How does a nanobody grip a site where greasy and aromatic side chains lie among charges and exposed backbone? It has to cover the nonpolar surface without leaving polar groups stranded. The target here, a helical patch with an adjoining loop, belongs to a polymerase beta nucleotidyltransferase domain-containing protein from a Gemmatimonadota bacterium. All structures and outcomes below are computed predictions, and none is an experimental measurement.

Target: MILDKDREAITRTAKTYRIKRLVLFGSSADPVREGRDIDLGVEGLPANDFYRFYGDLLFCVSKPVDLVDLSQDSKFTRLIRQEGVPLYDAAQNAG

Starting nanobody: QVQLVETGGGLVQPGGSLRLSCAASGFTFSNSGMGWARQVPGKGLEWVSYIRDSRFIFYQDSVKGRFTISRDNAKSTVYLQMNSLKPEDTAVYYCATDEEDDYDYIPEISWGQGTQVTVSS

Backbone model:
Amino acid sequence: MILDKDREAITRTAKTYRIKRLVLFGSSADPVREGRDIDLGVEGLPANDFYRFYGDLLFCVSKPVDLVDLSQDSKFTRLIRQEGVPLYDAAQNAG
Amino acid sequence: QVQLVETGGGLVQPGGSLRLSCAASGFTFSNSGMGWARQVPGKGLEWVSYIRDSRFIFYQDSVKGRFTISRDNAKSTVYLQMNSLKPEDTAVYYCATDEEDDYDYIPEISWGQGTQVTVSS
């Protein structure tokens, strides 16, 4: 799990980038334990914005972020899409 | 008032090295996160590196193993050691900080003026 403060900061930042989806993975997807890092997958973020978004997150979270671009197709990104815990979905937040 | 002054840019051949410095004033430096971003021609702004403390350091993948961020809190200065420079590292490099140490708030990022790094034969 991640802290509520970090969840709020990540969600606010994602809205400014028009990200399609964010997914927690690794230790961040654990419903009980707080991980040492924020393990985050992103979908729908243009490649040119990846490191802009990444750095903006680092200024507003309490822990280091491991950000993975889910637009790439690999065994790792397929696992994240399958087993990750949804954090943010633009279709759910169209308001 | 926050002031960030970058120095150390210049023209260097591929494979060369530069050390960027960012002198900071007008805020409590020791508690603030410090970052280096670059404006790549035709691509926009991207974060290169970030440091809060020894357990909170970030490098983008394209610079890992070549660049090292460090800070000297006694001198209120952050550094970026850039080794094995490539033409694609050519950019204006900016030092940046959020003077607030409350990370559950919307950050207000302050920027330096930038320093040009050009990697060309």
């Amino acid at each position: 799990m991640i802290l509520d403060k970090d969840r709020e900061a990540i969600t606010r930042t994602a809205k400014t980038y028009r990200i399609k989806r964010l997914v927690l993975f690794g230790s961040s997807a654990d419903p009980v334990r707080e991980g040492r890092d924020i393990d985050l997958g992103v979908e729908g973020l243009p490649a040119n914005d990846f490191y802009r978004f990444y750095g903006d997150l680092l200024f507003c979270v309490s822990k280091p972020v491991d950000l993975v671009d889910l637009s790439q197709d690999s065994k790792f990104t397929r696992l994240i899409r399958q087993e990750g815990v949804p954090l943010y979905d633009a279709a759910q937040n169209a308001g | 008032q926050v002031q960030l002054v970058e120095t150390g840019g210049g023209l260097v051949q591929p494979g060369g090295s530069l050390r960027l410095s960012c002198a900071a004033s007008g805020f409590t430096f020791s508690n603030s996160g410090m970052g280096w971003a670059r404006q790549v021609p035709g691509k926009g702004l991207e974060w290169v590196s970030y440091i809060r403390d020894s357990r909170f350091i970030f490098y983008q993948d394209s610079v890992k193993g070549r660049f090292t961020i460090s800070r000297d809190n006694a001198k209120s200065t952050v550094y970026l050691q850039m080794n094995s420079l490539k033409p694609e590292d050519t950019a204006v490099y900016y030092c940046a900080t959020d003077e607030e140490d409350d990370y559950d708030y919307i950050p207000e990022i302050s920027w330096g003026q930038g320093t040009q790094v050009t990697v060309s034969s």

Numbering runs sequentially along each chain, with no antibody scheme. Mutations are always in the binder, and each variant is compared with the parent, the best design so far.

Problem: What does I109L, in CDR3, do to the starting design?

Solution: It outperforms the start in silico and becomes the parent. Both isomers pack on target F59, while binder P107 loses its contact with that ring. Leucine's shape may fit better, but the contacts alone do not explain the gain.

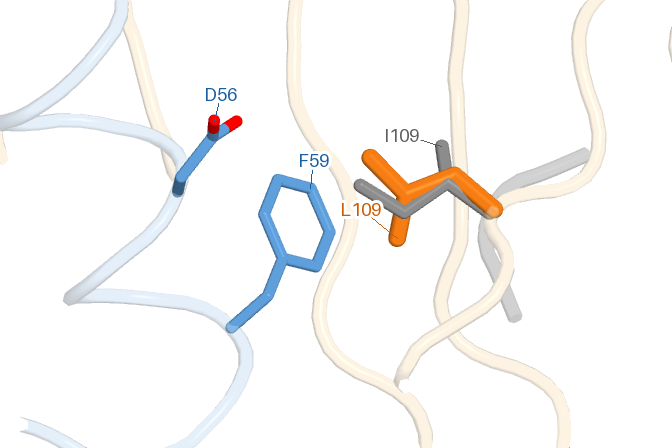
I109L near target D56 and F59, with the old side chain gray, the new one orange and target residues blue. In every panel, a dashed line is a polar contact in that particular model; the discussion ignores those that don't recur across predictions.

Problem: Can isoleucine replace an aromatic ring in CDR2, as in F56I?

Solution: This variant underperforms badly in silico. Binder F56 rests against target L58, K63 and P64, and with isoleucine no reliable pose emerges. Hydrophobicity alone seems insufficient.

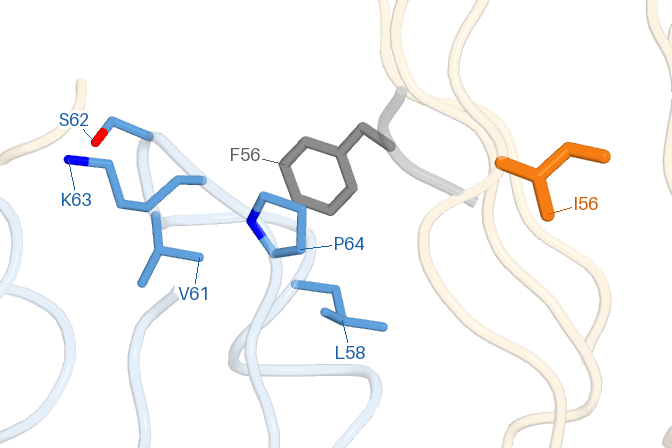
F56I laid onto the parent's pose, near target L58, K63 and P64.

Problem: How does a charge fare there, with F56E?

Solution: It also underperforms by a wide margin, with no dependable placement. Glutamate could in principle pair with target K63, but probably cannot replace a ring lying against leucine, proline and the lysine's carbon chain.

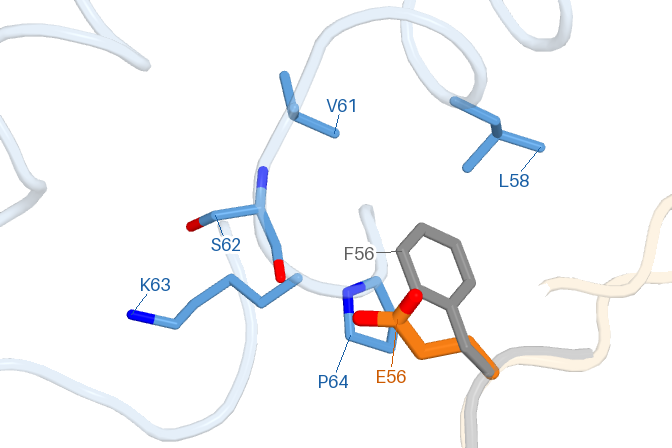
F56E laid onto the parent's pose, near target L58, K63 and P64.

Problem: What follows from changing two CDR2 residues, R52Y/F56V?

Solution: The pair falls far below the parent in silico. Binder R52 normally hydrogen-bonds to the backbone of target L58 and V61. Both it and the F56 ring are gone, and the pose becomes uncertain, so neither mutation can be blamed alone.

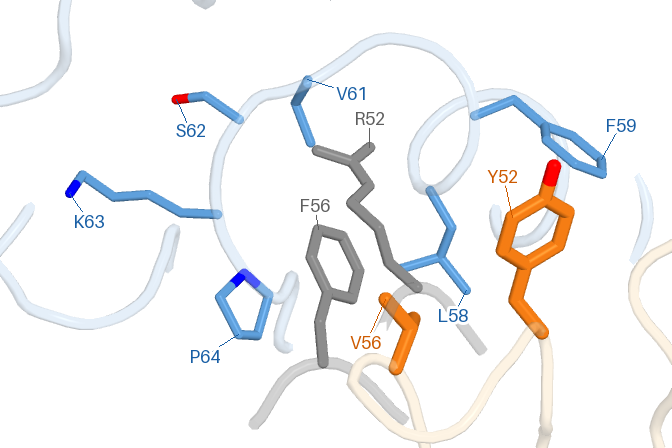
R52Y/F56V near target L58, V61, K63 and P64.

Problem: What about F58W/D98S, which enlarges a CDR2 ring and removes a CDR3 charge?

Solution: This variant outperforms the parent in silico, and both mutations are kept. W58 preserves the packing on target Y51, Y54 and L58 and adds a hydrogen bond to Y54, though binder D61 loses a backbone bond to target Y51. Position 98 only grazes target F59, before and after. Either mutation could be responsible.

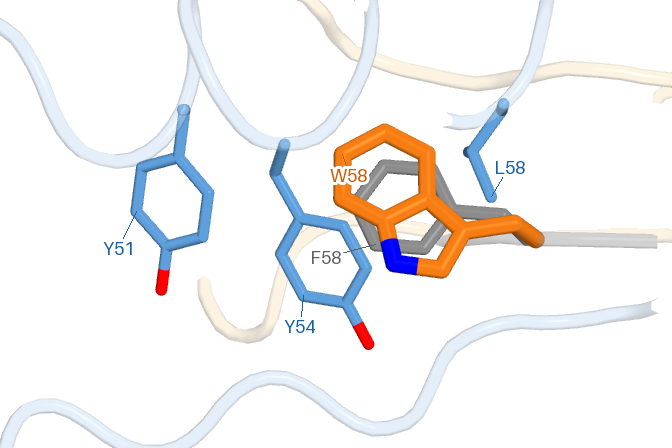
F58W near target Y51, Y54 and L58.

Problem: Does leucine serve in place of a CDR2 tyrosine, in Y50L?

Solution: The variant underperforms in silico. Leucine still packs on target L58 and F59, and binder S98 gains contact with F59, but the tyrosine's hydrogen bond to the target L58 backbone disappears. That polar link probably matters.

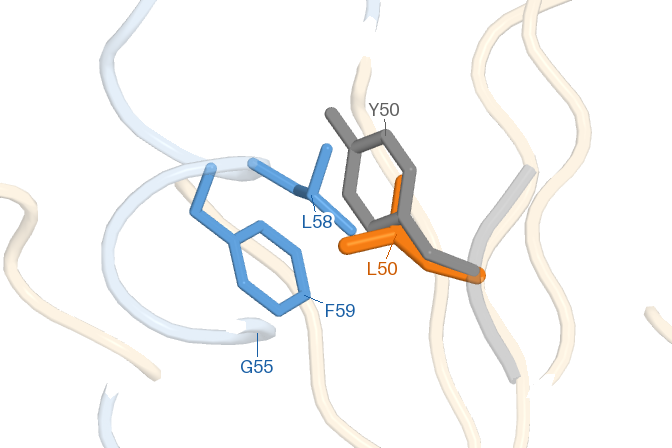
Y50L near target G55, L58 and F59.

Problem: How does the polar but neutral R52Q compare in CDR2?

Solution: It underperforms severely in silico. Glutamine makes no stable contact where arginine bonded to the backbone of target L58 and V61, and framework W47 loses its packing on target Y51. Arginine's reach and multiple donors likely suit the carbonyls at this helix end.

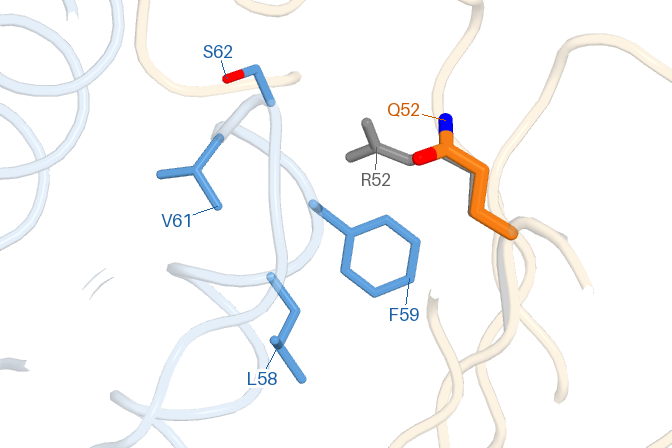
R52Q near target L58, F59, V61 and S62.

Problem: What happens when D104G removes a CDR3 side chain?

Solution: The variant outperforms the parent in silico and replaces it. D104, salt-bridged to target K5 in the starting design, by now only brushes target R12. Glycine forms a backbone-to-backbone hydrogen bond with target C60, and binder Y103 gains packing on target F59, although the bond from W58 to target Y54 is lost. Glycine plausibly lets the loop settle closer.

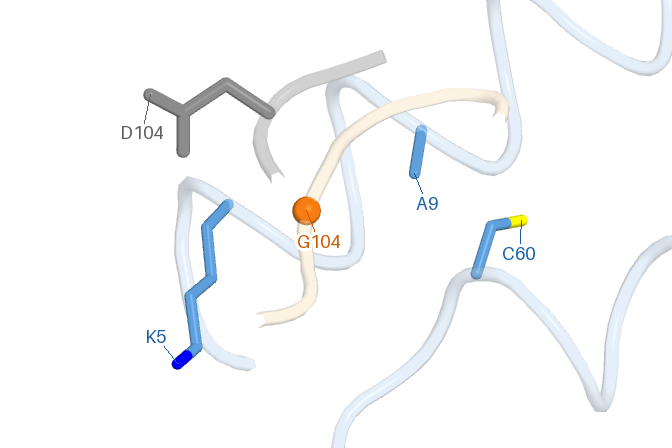
D104G near target K5, A9 and C60, with the old binder laid onto the new pose.

Problem: And a long, positive side chain at that position, G104K?

Solution: In silico it underperforms heavily. The pose shifts, the bond to target C60 is gone, and lysine just skims target Y51. Binder W47 and Y103 lose their packing on target Y51 and V61, respectively. Bulk, or repulsion from target K5 and R12, may be the cause.

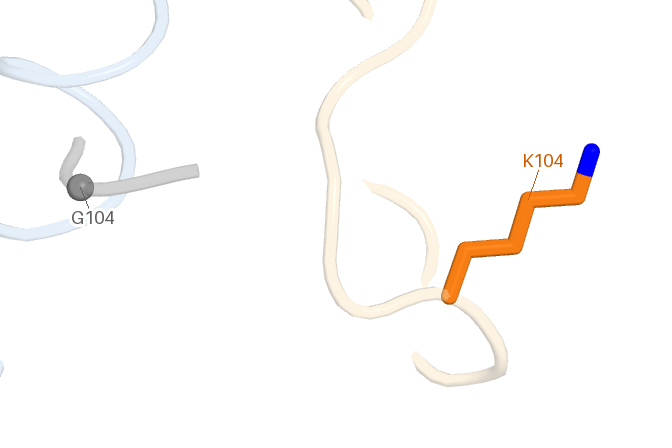
G104K, with the old binder laid onto the new pose and no target residue close enough to draw.

Problem: How does R52Y/T97M, spanning CDR2 and CDR3, perform?

Solution: It underperforms drastically, and no trustworthy pose is found. Binder T97 has only marginal contact with target F59, so the loss of arginine's backbone bonds is the likelier cause, though methionine is not tested alone.

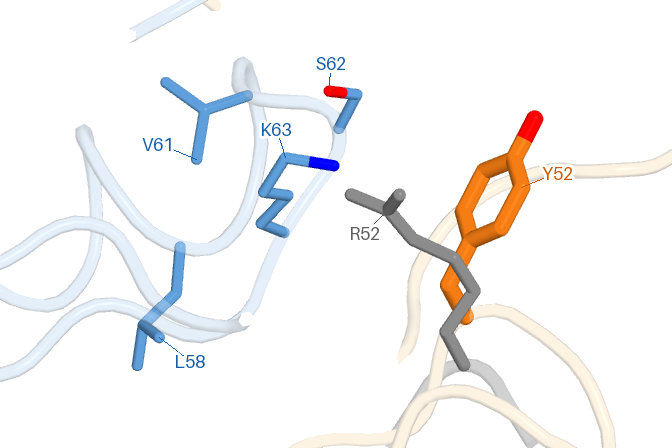
R52Y near target L58, V61, S62 and K63.

Problem: What does an uncharged amide do in CDR2, with F56Q?

Solution: The variant lands far behind the parent in silico. Of the ring's partners, glutamine keeps only target P64. Binder R52 loses its backbone bonds, and Y103 its packing on target F59, which suggests that F56 also steadies other contacts.

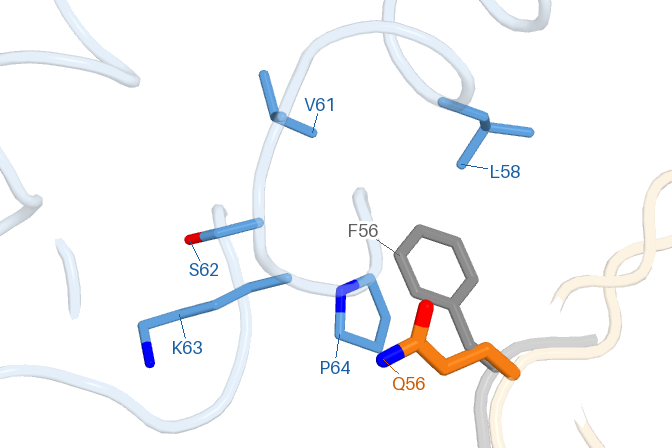
F56Q near target L58, K63 and P64.

Problem: What is the effect of removing one CDR3 hydroxyl, through S98A?

Solution: It underperforms sharply in silico. Serine packs on target F59, whereas alanine makes only glancing contact with target G55 and F59. So small a change does not explain so large a drop; the hydroxyl may help shape the loop.

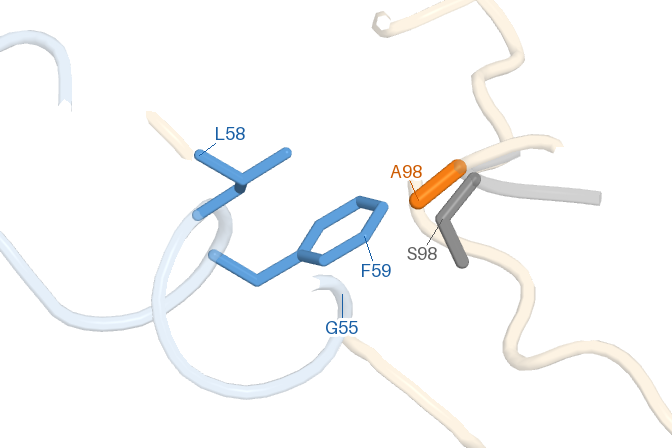
S98A near target G55, L58 and F59, with the old binder laid onto the new pose.

Problem: What if CDR3 carries the largest side chain, in G104W?

Solution: This one underperforms in silico. Tryptophan packs on target K5, D6 and S62 and forms hydrogen bonds with D6 and R12, while binder W58 regains its bond to target Y54. Yet the backbone bond to target C60 goes, as does the packing of binder Y103 on target F59 and of P107 on target C60. The new contacts apparently do not repay those losses.

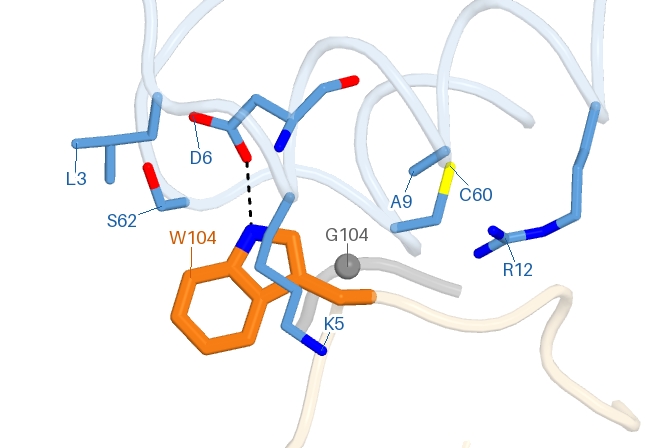
G104W near target K5, D6, R12, C60 and S62.

Problem: How does a short amide fare in CDR2, with R52N?

Solution: It underperforms greatly in silico. Asparagine finds no lasting partner, presumably falling short of the target backbone that arginine reaches. Binder F56 also slips off target K63, and Y103 off target F59.

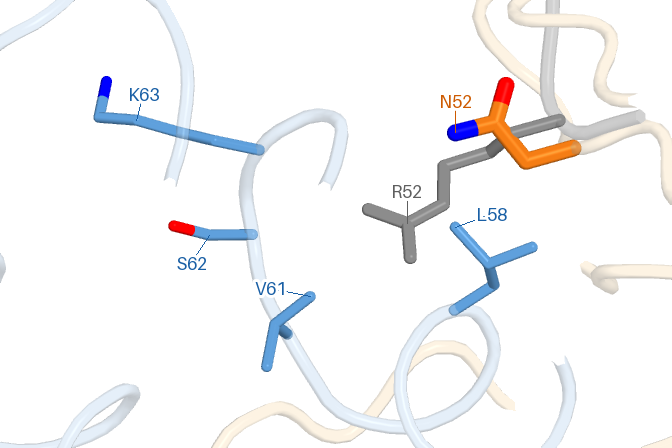
R52N near target L58, V61, S62 and K63.

Problem: Does another CDR3 hydroxyl matter, the one removed by Y105F?

Solution: The variant roughly matches the parent in silico and is not kept. Either ring sits at the fringe of target A9 and C60, so the hydroxyl seems to contribute little.

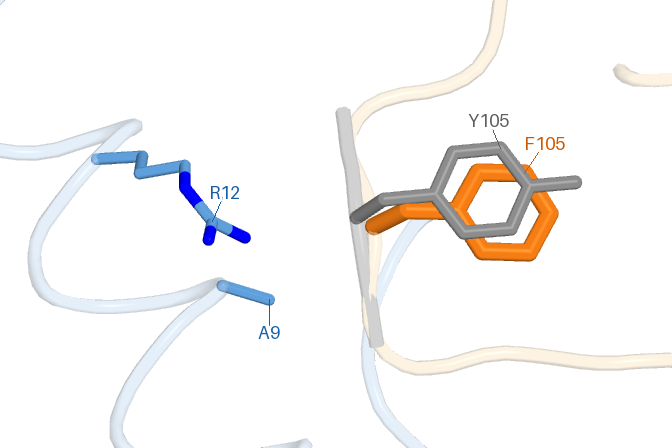
Y105F near target A9 and R12.

Problem: What comes of R55S in CDR2 together with S98I in CDR3?

Solution: R55S/S98I underperforms by a long way and cannot be placed with confidence. Binder R55 scarcely meets target P64, whereas S98 lies against target F59. A branched isoleucine might crowd that spot, but the two effects cannot be separated.

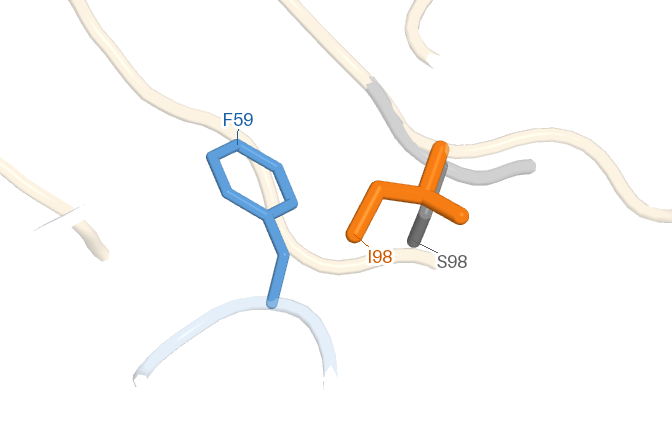
S98I laid onto the parent's pose, near target F59.

Problem: What does trimming a methyl group from CDR3 do, in T97S?

Solution: The result is about level in silico, and the parent stays. Threonine and serine both make only slight contact with target F59, so the methyl appears dispensable.

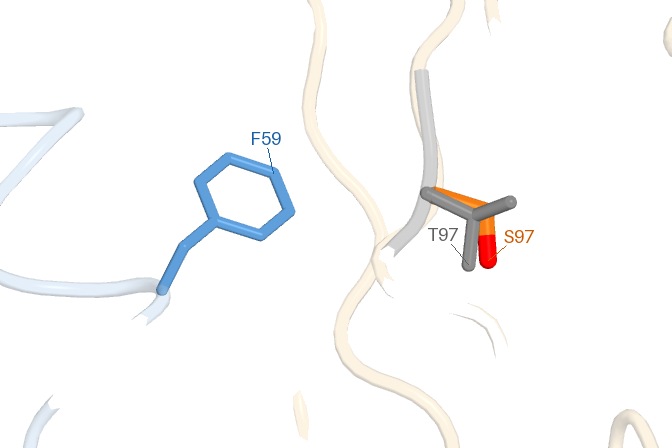
T97S near target F59.

Problem: Can lysine take over from a CDR3 tyrosine, in Y103K?

Solution: The variant underperforms in silico. Tyrosine covers target F59, C60 and V61, while lysine holds no consistent contact. Binder G104 loses its bond to target C60, and Y105 replaces I106 against target R12. The ring probably anchors this stretch of loop.

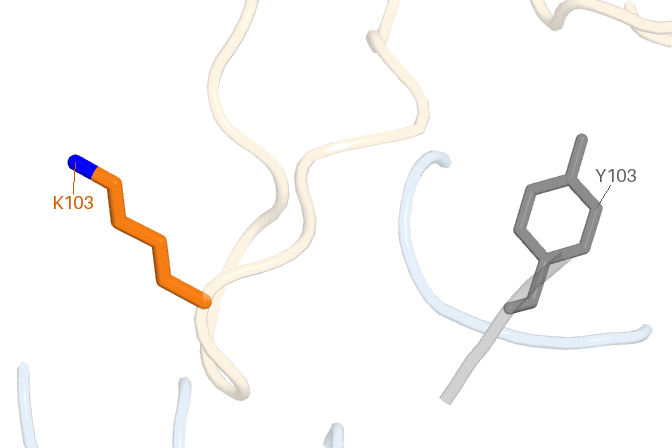
Y103K, with the old binder laid onto the new pose and no target residue close enough to draw.

The best design overall is F58W/D98S/D104G/I109L, which far outperforms the start in silico and has a confidently predicted interface.

Final nanobody: QVQLVETGGGLVQPGGSLRLSCAASGFTFSNSGMGWARQVPGKGLEWVSYIRDSRFIWYQDSVKGRFTISRDNAKSTVYLQMNSLKPEDTAVYYCATSEEDDYGYIPELSWGQGTQVTVSS

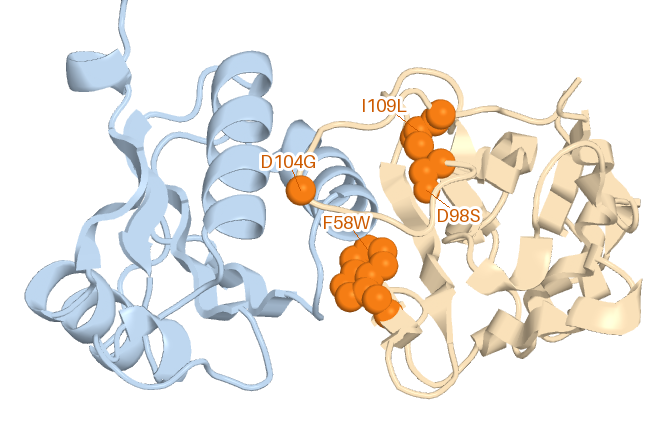
The final complex, with the target pale blue, the binder pale orange and the side chains that differ from the start as orange spheres.

What, then, does this target want? The predictions favor covering its L58 and F59 with aromatic and nonpolar groups while hydrogen-bonding to the nearby backbone. In CDR2, that means arginine at 52 for the target's L58 and V61 backbone, tyrosine at 50 for packing plus a hydrogen bond, and phenylalanine at 56 against target L58, K63 and P64. Binder W58 and framework W47 cover the region around target Y51, although W58 is tested only alongside S98 and W47 is never varied.

In CDR3, the predictions favor serine at 98, tyrosine at 103 and leucine at 109 around target F59, with glycine at 104 bonding to the backbone of target C60. Positions 97 and 105 tolerate conservative changes. The changes to avoid are shorter amides at 52, the non-aromatic replacements tried at 50, 56 and 103, alanine at 98, and large side chains at 104, even one that adds contacts of its own.